# Side chains at the interface of a minibinder and UDP-glucose 4-epimerase

The target was UDP-glucose 4-epimerase from Caballeronia, possibly a single domain of it: MALAAKIDGADWSVHADTLDVPGGYVCELRVEHRDPGGRRFEHRFRHSGRFDSERDAILAGLREGMVWAGLKLTKTIGV

The starting design was a 70-residue minibinder: SRAEVERLLRMLRSLLPEVVPIVRRAFPVREGVTEWQKVRIEITLHRPGKPDLTLILEIIVPAHPPPNLQ

Structure prediction before any mutation:
């Protein structure tokens, strides 16, 4: 069994999916955002950490994913 | 099952106090932002050979500057 958490706003989403691996848990991330023109962008990556619990993996992933989403939406260069 | 639902509820209870500051920190200063942001939280339990179990919650996150805005 594995836990995932997703948070969505009007023009962004962050999805943190945990994987059970030898030695603990890792987090795979999918970050989506839209620019004012309606173009959709998707970024997929794995958090570099390994965690002792699904909770810690999810929180670390959500924190990193939200930093990415916030930067893209508030500091987006539009290209 | 009841145990799986309770696990999801415990995880939601554990995550929720952290999600609000995570979202607010991502939007610390934003011109033209309205007074609040509606955020949907989904927590999913992946089960081998069974359908996913998902809890969904919508919350309101106020849009305002952080306390240390200079």

All structures and binding effects described here were inferred by computation, not observed in experiments.

The site had two parts. The target's N-terminal strand offered an edge, where Ala2, Ala4, Lys6 and Asp8 formed backbone hydrogen bonds with the binder's first strand. Beside it lay a largely helical target surface, where the nonpolar Ile58, Leu59, Leu62 and Met66 were bordered by the charged Glu54, Arg55 and Arg63. The binder's first helix rested there. Each round made a substitution in the incumbent, the best binder so far, and was judged against it.

## The first helix and the paired strand

Round 1 tested M11I in the binder's first helix, and predicted binding was reduced. Isoleucine lay against target Leu3 and Arg55, as methionine had. The losses appeared along the binder's strand, where Glu42 no longer packed against target Lys6, Leu45 left target Leu3, and His46 lost its hydrogen bond to target Asp17. A stiff, β-branched side chain may have fitted less easily than flexible methionine. Met11 was retained.

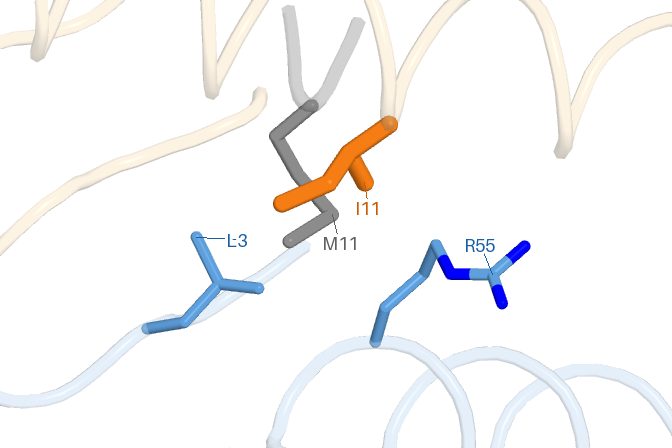
M11I beside target Leu3 and Arg55, with the old side chain in gray, the new one in orange and target residues in blue. Each close-up shows one of several predicted models, with close polar atoms joined by dashes; the text goes by what most predictions agree on, which may be fewer bonds.

In round 2, E4D, near the start of the same helix, left predicted binding essentially unchanged. Both acids only grazed target Met1, so shortening the side chain while keeping its charge probably had little to disturb. The starting design remained the incumbent.

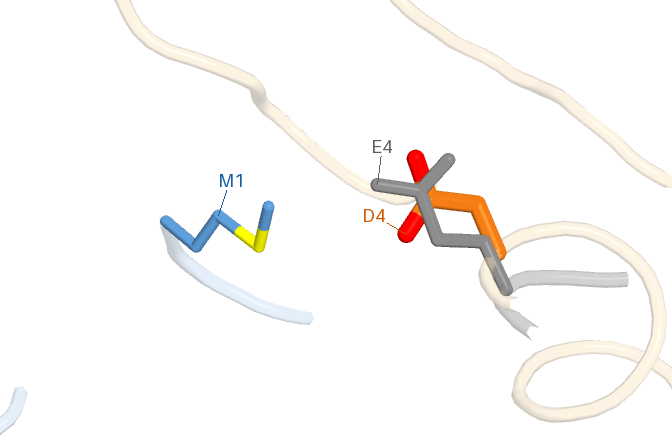
E4D near target Met1.

Round 3 placed T44I in the first strand and came out about level in the prediction. The backbone hydrogen bond to target Ala4 persisted, and isoleucine added packing against that residue. Both side chains are β-branched and suit a strand, but the extra nonpolar contact brought no clear benefit, and Thr44 stayed.

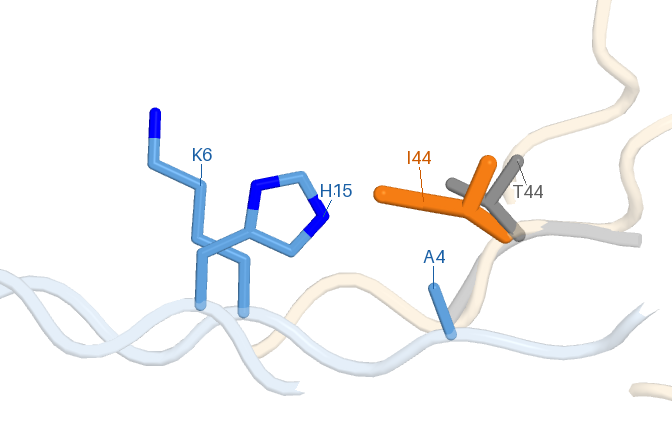
T44I with target Ala4, Lys6 and His15.

With Q37I, earlier in that strand, round 4 performed much like the incumbent in silico. Binder Gln37 had formed a hydrogen bond with target Trp12, whereas isoleucine found no lasting partner. That bond therefore seemed dispensable, although the substitution was not adopted.

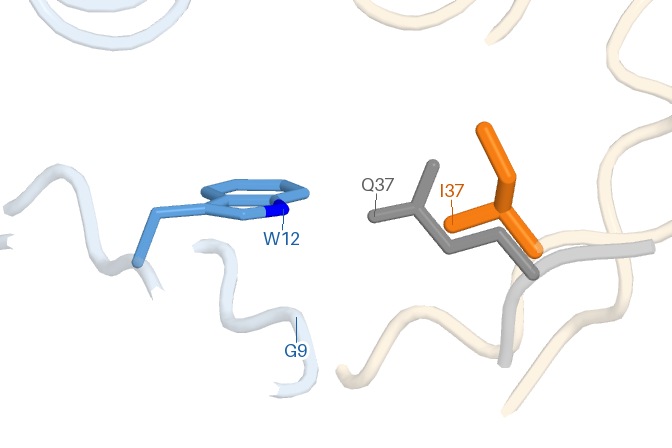
Q37I with target Gly9 and Trp12.

Round 5 introduced R7K into the first helix, and predicted binding was about the same. Lysine reproduced both roles of arginine, resting against target Leu3 and forming a salt bridge with target Glu54. Either long, positively charged side chain apparently served, and Arg7 was kept.

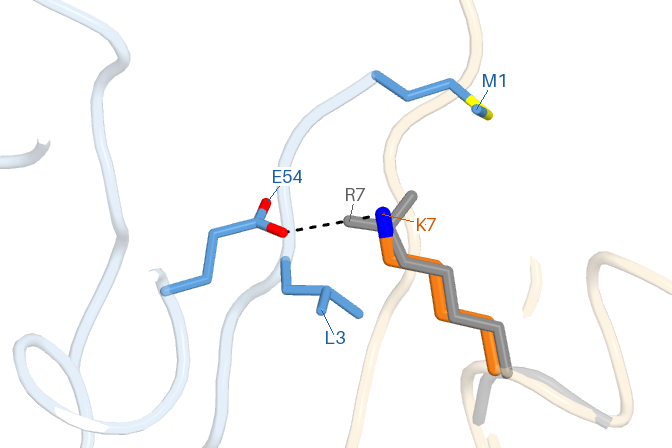
R7K with target Met1, Leu3 and Glu54.

## The helical face and the following loop

L15R, in the middle of the first helix, came out far behind in the prediction for round 6. Binder Leu15 had nestled against target Ile58 and Leu59. With arginine, the binder could not be placed reliably, so no new contacts could be read. The likely cause was the cost of forcing a long, charged group onto a nonpolar patch close to the target's own Arg55. The variant was dropped.

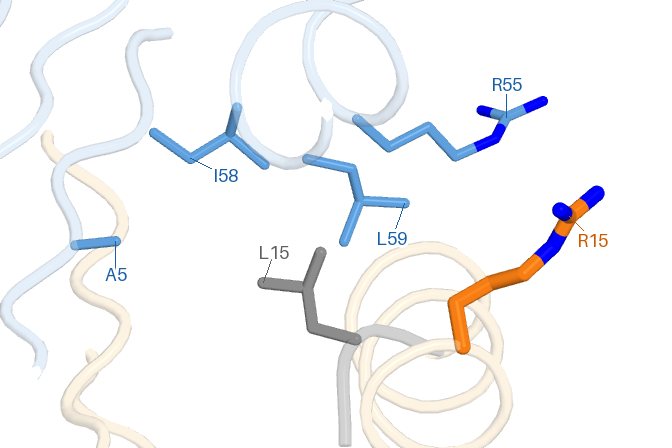
L15R with target Ala5, Arg55, Ile58 and Leu59.

Round 7 made F27E in the loop after the helix, and predicted binding was greatly reduced. The phenylalanine ring had covered target Trp12, Gly70 and Leu73, while glutamate held no stable contact. The binder shifted, and although its Met11 reached target Leu59, it lost the links from Arg7 to target Glu54, Ser14 to target Arg55 and Leu15 to target Ile58. Such distant effects suggested that the ring anchored the whole helix in a way a carboxylate could not. Phe27 stayed.

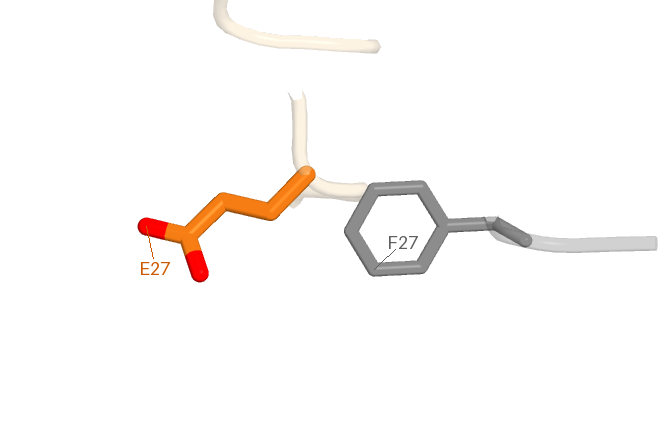
F27E, with the old binder laid onto the new pose and no target residue near enough to be drawn.

## The ends of the paired strand

In round 8, Q37F underperformed the incumbent in silico and was set aside. Phenylalanine gave up the hydrogen bond to target Trp12 without settling against anything else, and binder His46 lost its bond to target Asp17. Since isoleucine had shed the Trp12 bond harmlessly, that loss alone was an unlikely explanation. The bulkier ring may have disturbed the strand.

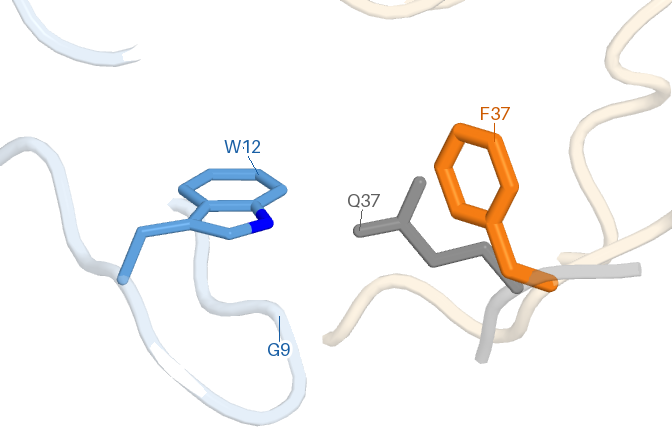
Q37F with target Gly9 and Trp12.

Round 9 tried H46K at the strand's other end, leaving predicted binding effectively unchanged. Lysine kept the backbone hydrogen bond and packing with target Ala2, and replaced the hydrogen bond to target Asp17 with a salt bridge. Charge pairs often gain little where water competes for them, which may have applied here. His46 remained.

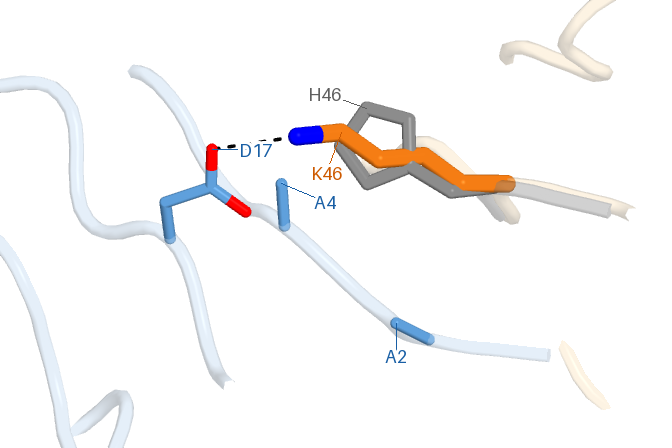
H46K with target Ala2, Ala4 and Asp17.

## The end of the helix and the second strand

Round 10 put A26V at the C-terminal end of the first helix, and predicted binding was improved. Alanine had touched target Met66, and the larger valine reached target Val67. Binder Leu15 also gained contact with target Leu62, and binder Phe27 with target Ala69, although binder Val39 left target Trp12. A little more nonpolar bulk apparently seated the two helices better against each other. The A26V variant became the incumbent.

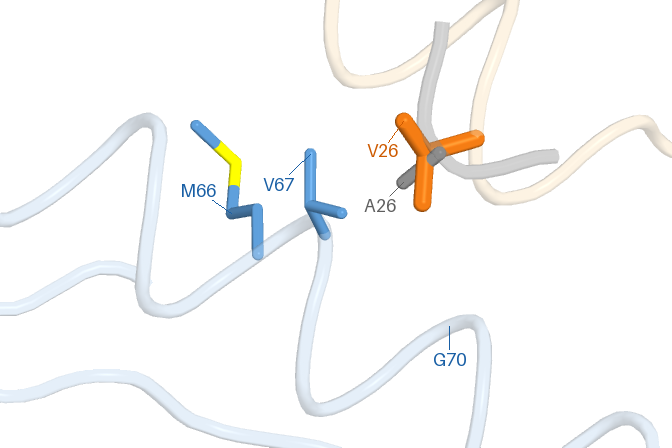
A26V with target Met66, Val67 and Gly70.

In round 11, L57Q, in the binder's second strand, came out far ahead in the prediction. Neither leucine nor glutamine had any lasting contact with the target, so direct contacts did not explain the result. The changes lay along the binder's helix. Leu15 now lay against target Arg55, Glu18 formed a salt bridge with that arginine, and Val19 met target Leu62. Meanwhile binder Arg7 released target Leu3 and Glu54, and binder Met11 released target Arg55. Glutamine may have altered how the binder's own fold presented the helix. The incumbent now carried A26V+L57Q.

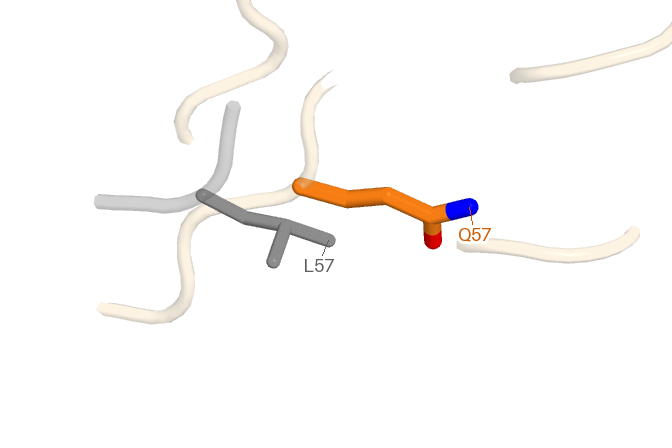
L57Q, with no target residue close enough to be drawn.

## Polar contacts on the helix and strand

Round 12 tested E18Q in the first helix, and predicted binding was largely unchanged. The salt bridge to target Arg55 became a hydrogen bond, while contact with target Leu59 persisted. Binder Ser14 gained a backbone hydrogen bond to target Arg55, and binder Leu15 reached target Ile58. A neutral polar group of similar length thus seemed an adequate stand-in for the acid. The incumbent kept Glu18.

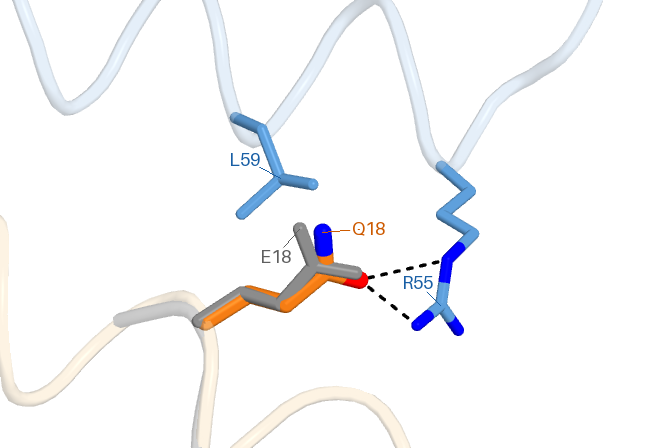
E18Q with target Arg55 and Leu59.

H46R, in the first strand, roughly matched the incumbent in silico in round 13. In this background histidine made only the backbone hydrogen bond to target Ala2. Arginine preserved it and added a salt bridge to target Asp17. As with lysine, pairing with that acid offered no clear advantage, and the change was not carried forward.

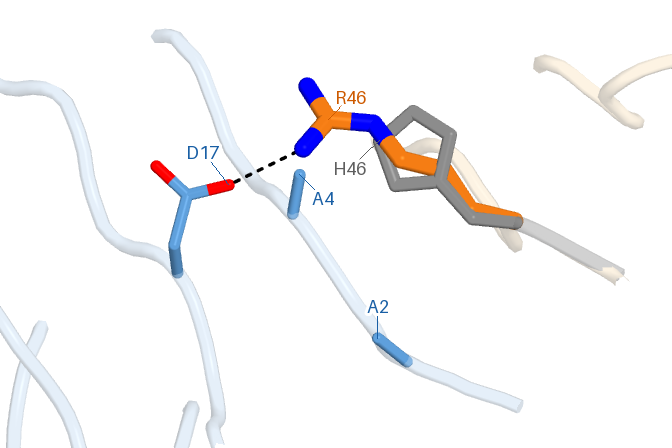
H46R with target Ala2, Ala4 and Asp17.

## Along the helix and around target Trp12

Round 14 returned to the end of the helix with V26R, which reduced predicted binding. In the incumbent, Val26 lay against both target Met66 and Val67, but arginine kept only Val67. The helix contacts gained in round 11, involving binder Leu15, Glu18 and Val19, disappeared. Instead, binder Arg7 paired with target Glu54 again, and binder Met11 met target Arg55 and Ile58. A long, charged side chain seemed a poorer match for this nonpolar spot than compact valine, which was retained.

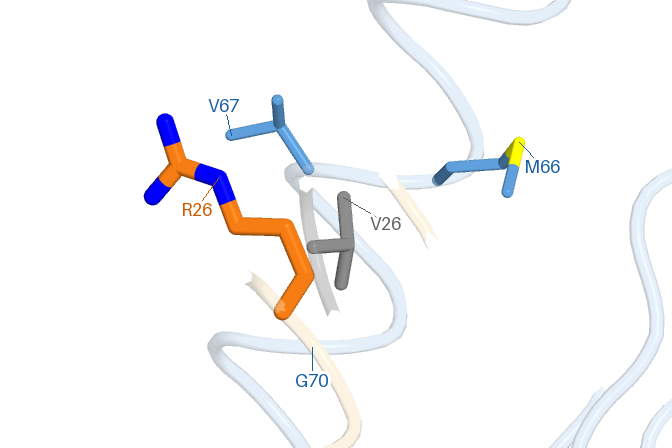
V26R with target Met66, Val67 and Gly70.

In round 15, the helix substitution L12K underperformed by a wide margin in silico. Leucine had only brushed target Leu3, and lysine made no persistent contact. Binder His46 gained packing against target Ala2, but binder Ser14 lost its hydrogen bond to target Arg55, and binder Pro48 and Pro65 left target Met1 and Thr74, respectively. Leucine's slight direct contact could hardly account for so large an effect. It may instead have supported the binder's own core, where a charge would be costly. Leu12 stayed.

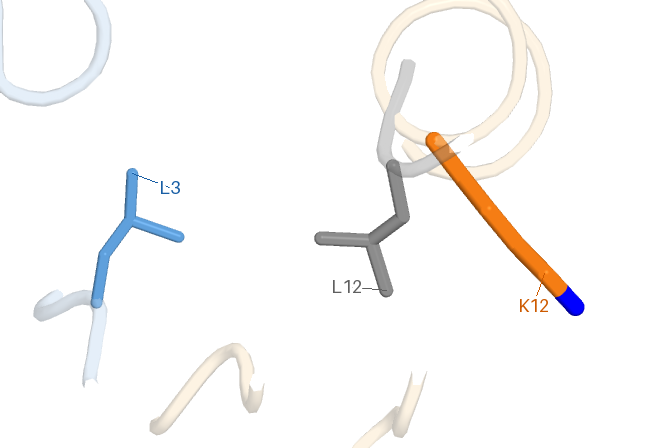
L12K near target Leu3.

Round 16 examined L15I, and the prediction put it about even with the incumbent. Isoleucine kept leucine's contacts with target Leu3 and Arg55 but not Leu59. Binder Leu8 and Ile43 picked up target Met1 and Ala5, respectively, while binder Ser14 lost its bond to target Arg55 and binder Ile41 left target Ile7. Set beside L15R, this suggested that the position tolerated a change of nonpolar shape far better than a charge. Leucine was kept.

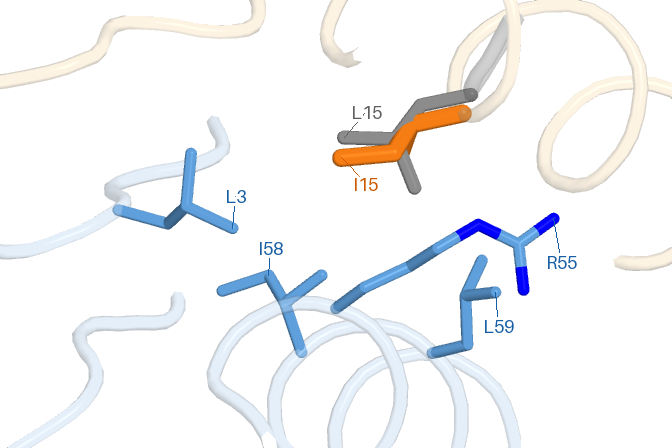
L15I with target Leu3, Arg55, Ile58 and Leu59.

Predicted binding was practically unchanged by Q37H, made in the first strand in round 17. Glutamine had formed hydrogen bonds with target Trp12 and the backbone of target Ala10, whereas histidine simply leaned against Ala10. As with isoleucine, the polar bonds appeared optional, and the tolerance of histidine suggested that a ring as such had not been phenylalanine's problem. Gln37 remained.

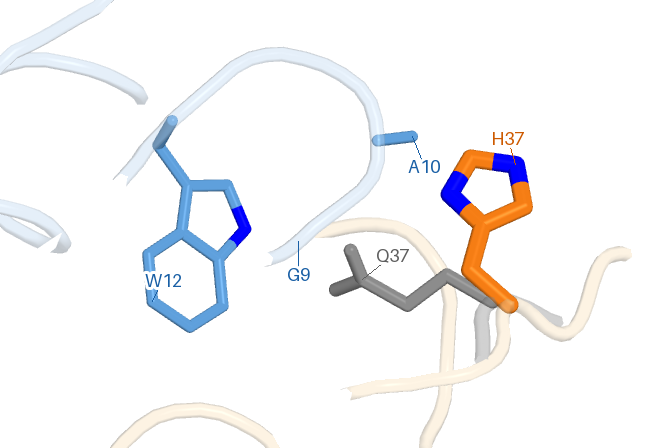
Q37H with target Gly9, Ala10 and Trp12.

Round 18 restored the original alanine with V26A and came out far behind in the prediction. Alanine touched target Met66 but fell short of Val67. As with arginine here, binder Leu15 and Glu18 lost target Arg55, and binder Val19 lost target Leu62, while binder Arg7 returned to target Leu3 and Glu54 and binder Met11 to target Arg55. Since Gln57 was still present, the helix arrangement that had accompanied it appeared to depend on Val26 as well. The incumbent stood.

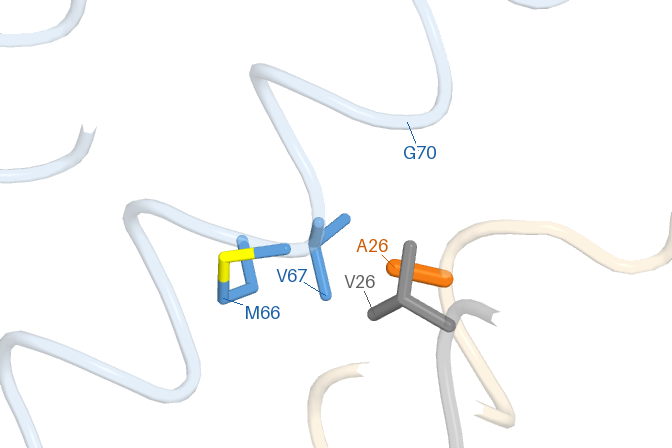
V26A with target Met66, Val67 and Gly70.

## The interface as a whole

The best design overall carried A26V+L57Q and far outperformed the start in silico, with a confidently predicted interface: SRAEVERLLRMLRSLLPEVVPIVRRVFPVREGVTEWQKVRIEITLHRPGKPDLTLIQEIIVPAHPPPNLQ

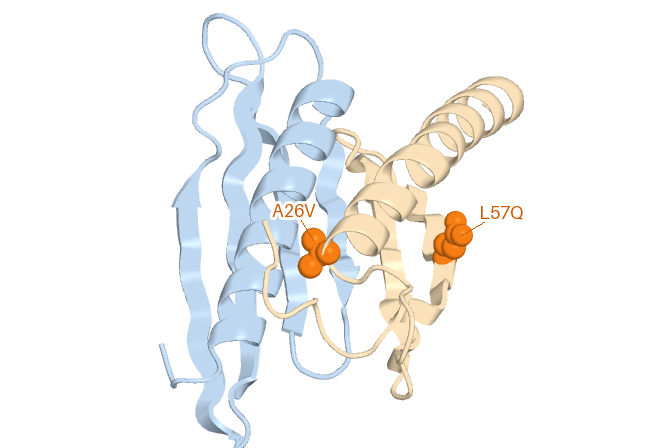
The whole final complex, with the target in pale blue, the binder in pale orange and the side chains that differ from the start as orange spheres.

The predictions favored a binder that paired with the target's strand and covered the adjoining nonpolar surface. Binder Arg40, Glu42, Thr44 and His46 supplied the backbone hydrogen bonds, and extra packing at position 44 or a salt bridge at 46 added nothing clear. On the binder's helix, Leu15, Val19, Ile22, Val23 and Val26 formed a hydrophobic face against target residues including Leu59, Leu62, Met66 and Val67. Binder Pro65 and Leu69 extended the coverage around target Gly70.

The clearest predicted preferences in the binder were for leucine or isoleucine at position 15, compact valine at 26, and phenylalanine over an acid at 27, beside target Trp12 and Leu73. Glutamate or glutamine at 18 suited target Arg55. Positions with little or no target contact also mattered, with leucine favored at 12 and glutamine at 57.

The predictions argued against the charged side chains tried at binder positions 12, 15, 26 and 27, and against alanine at 26, isoleucine at 11 and phenylalanine at 37. They favored preserving the nonpolar face and the residues that seemed to position it over adding polar contacts around its edge.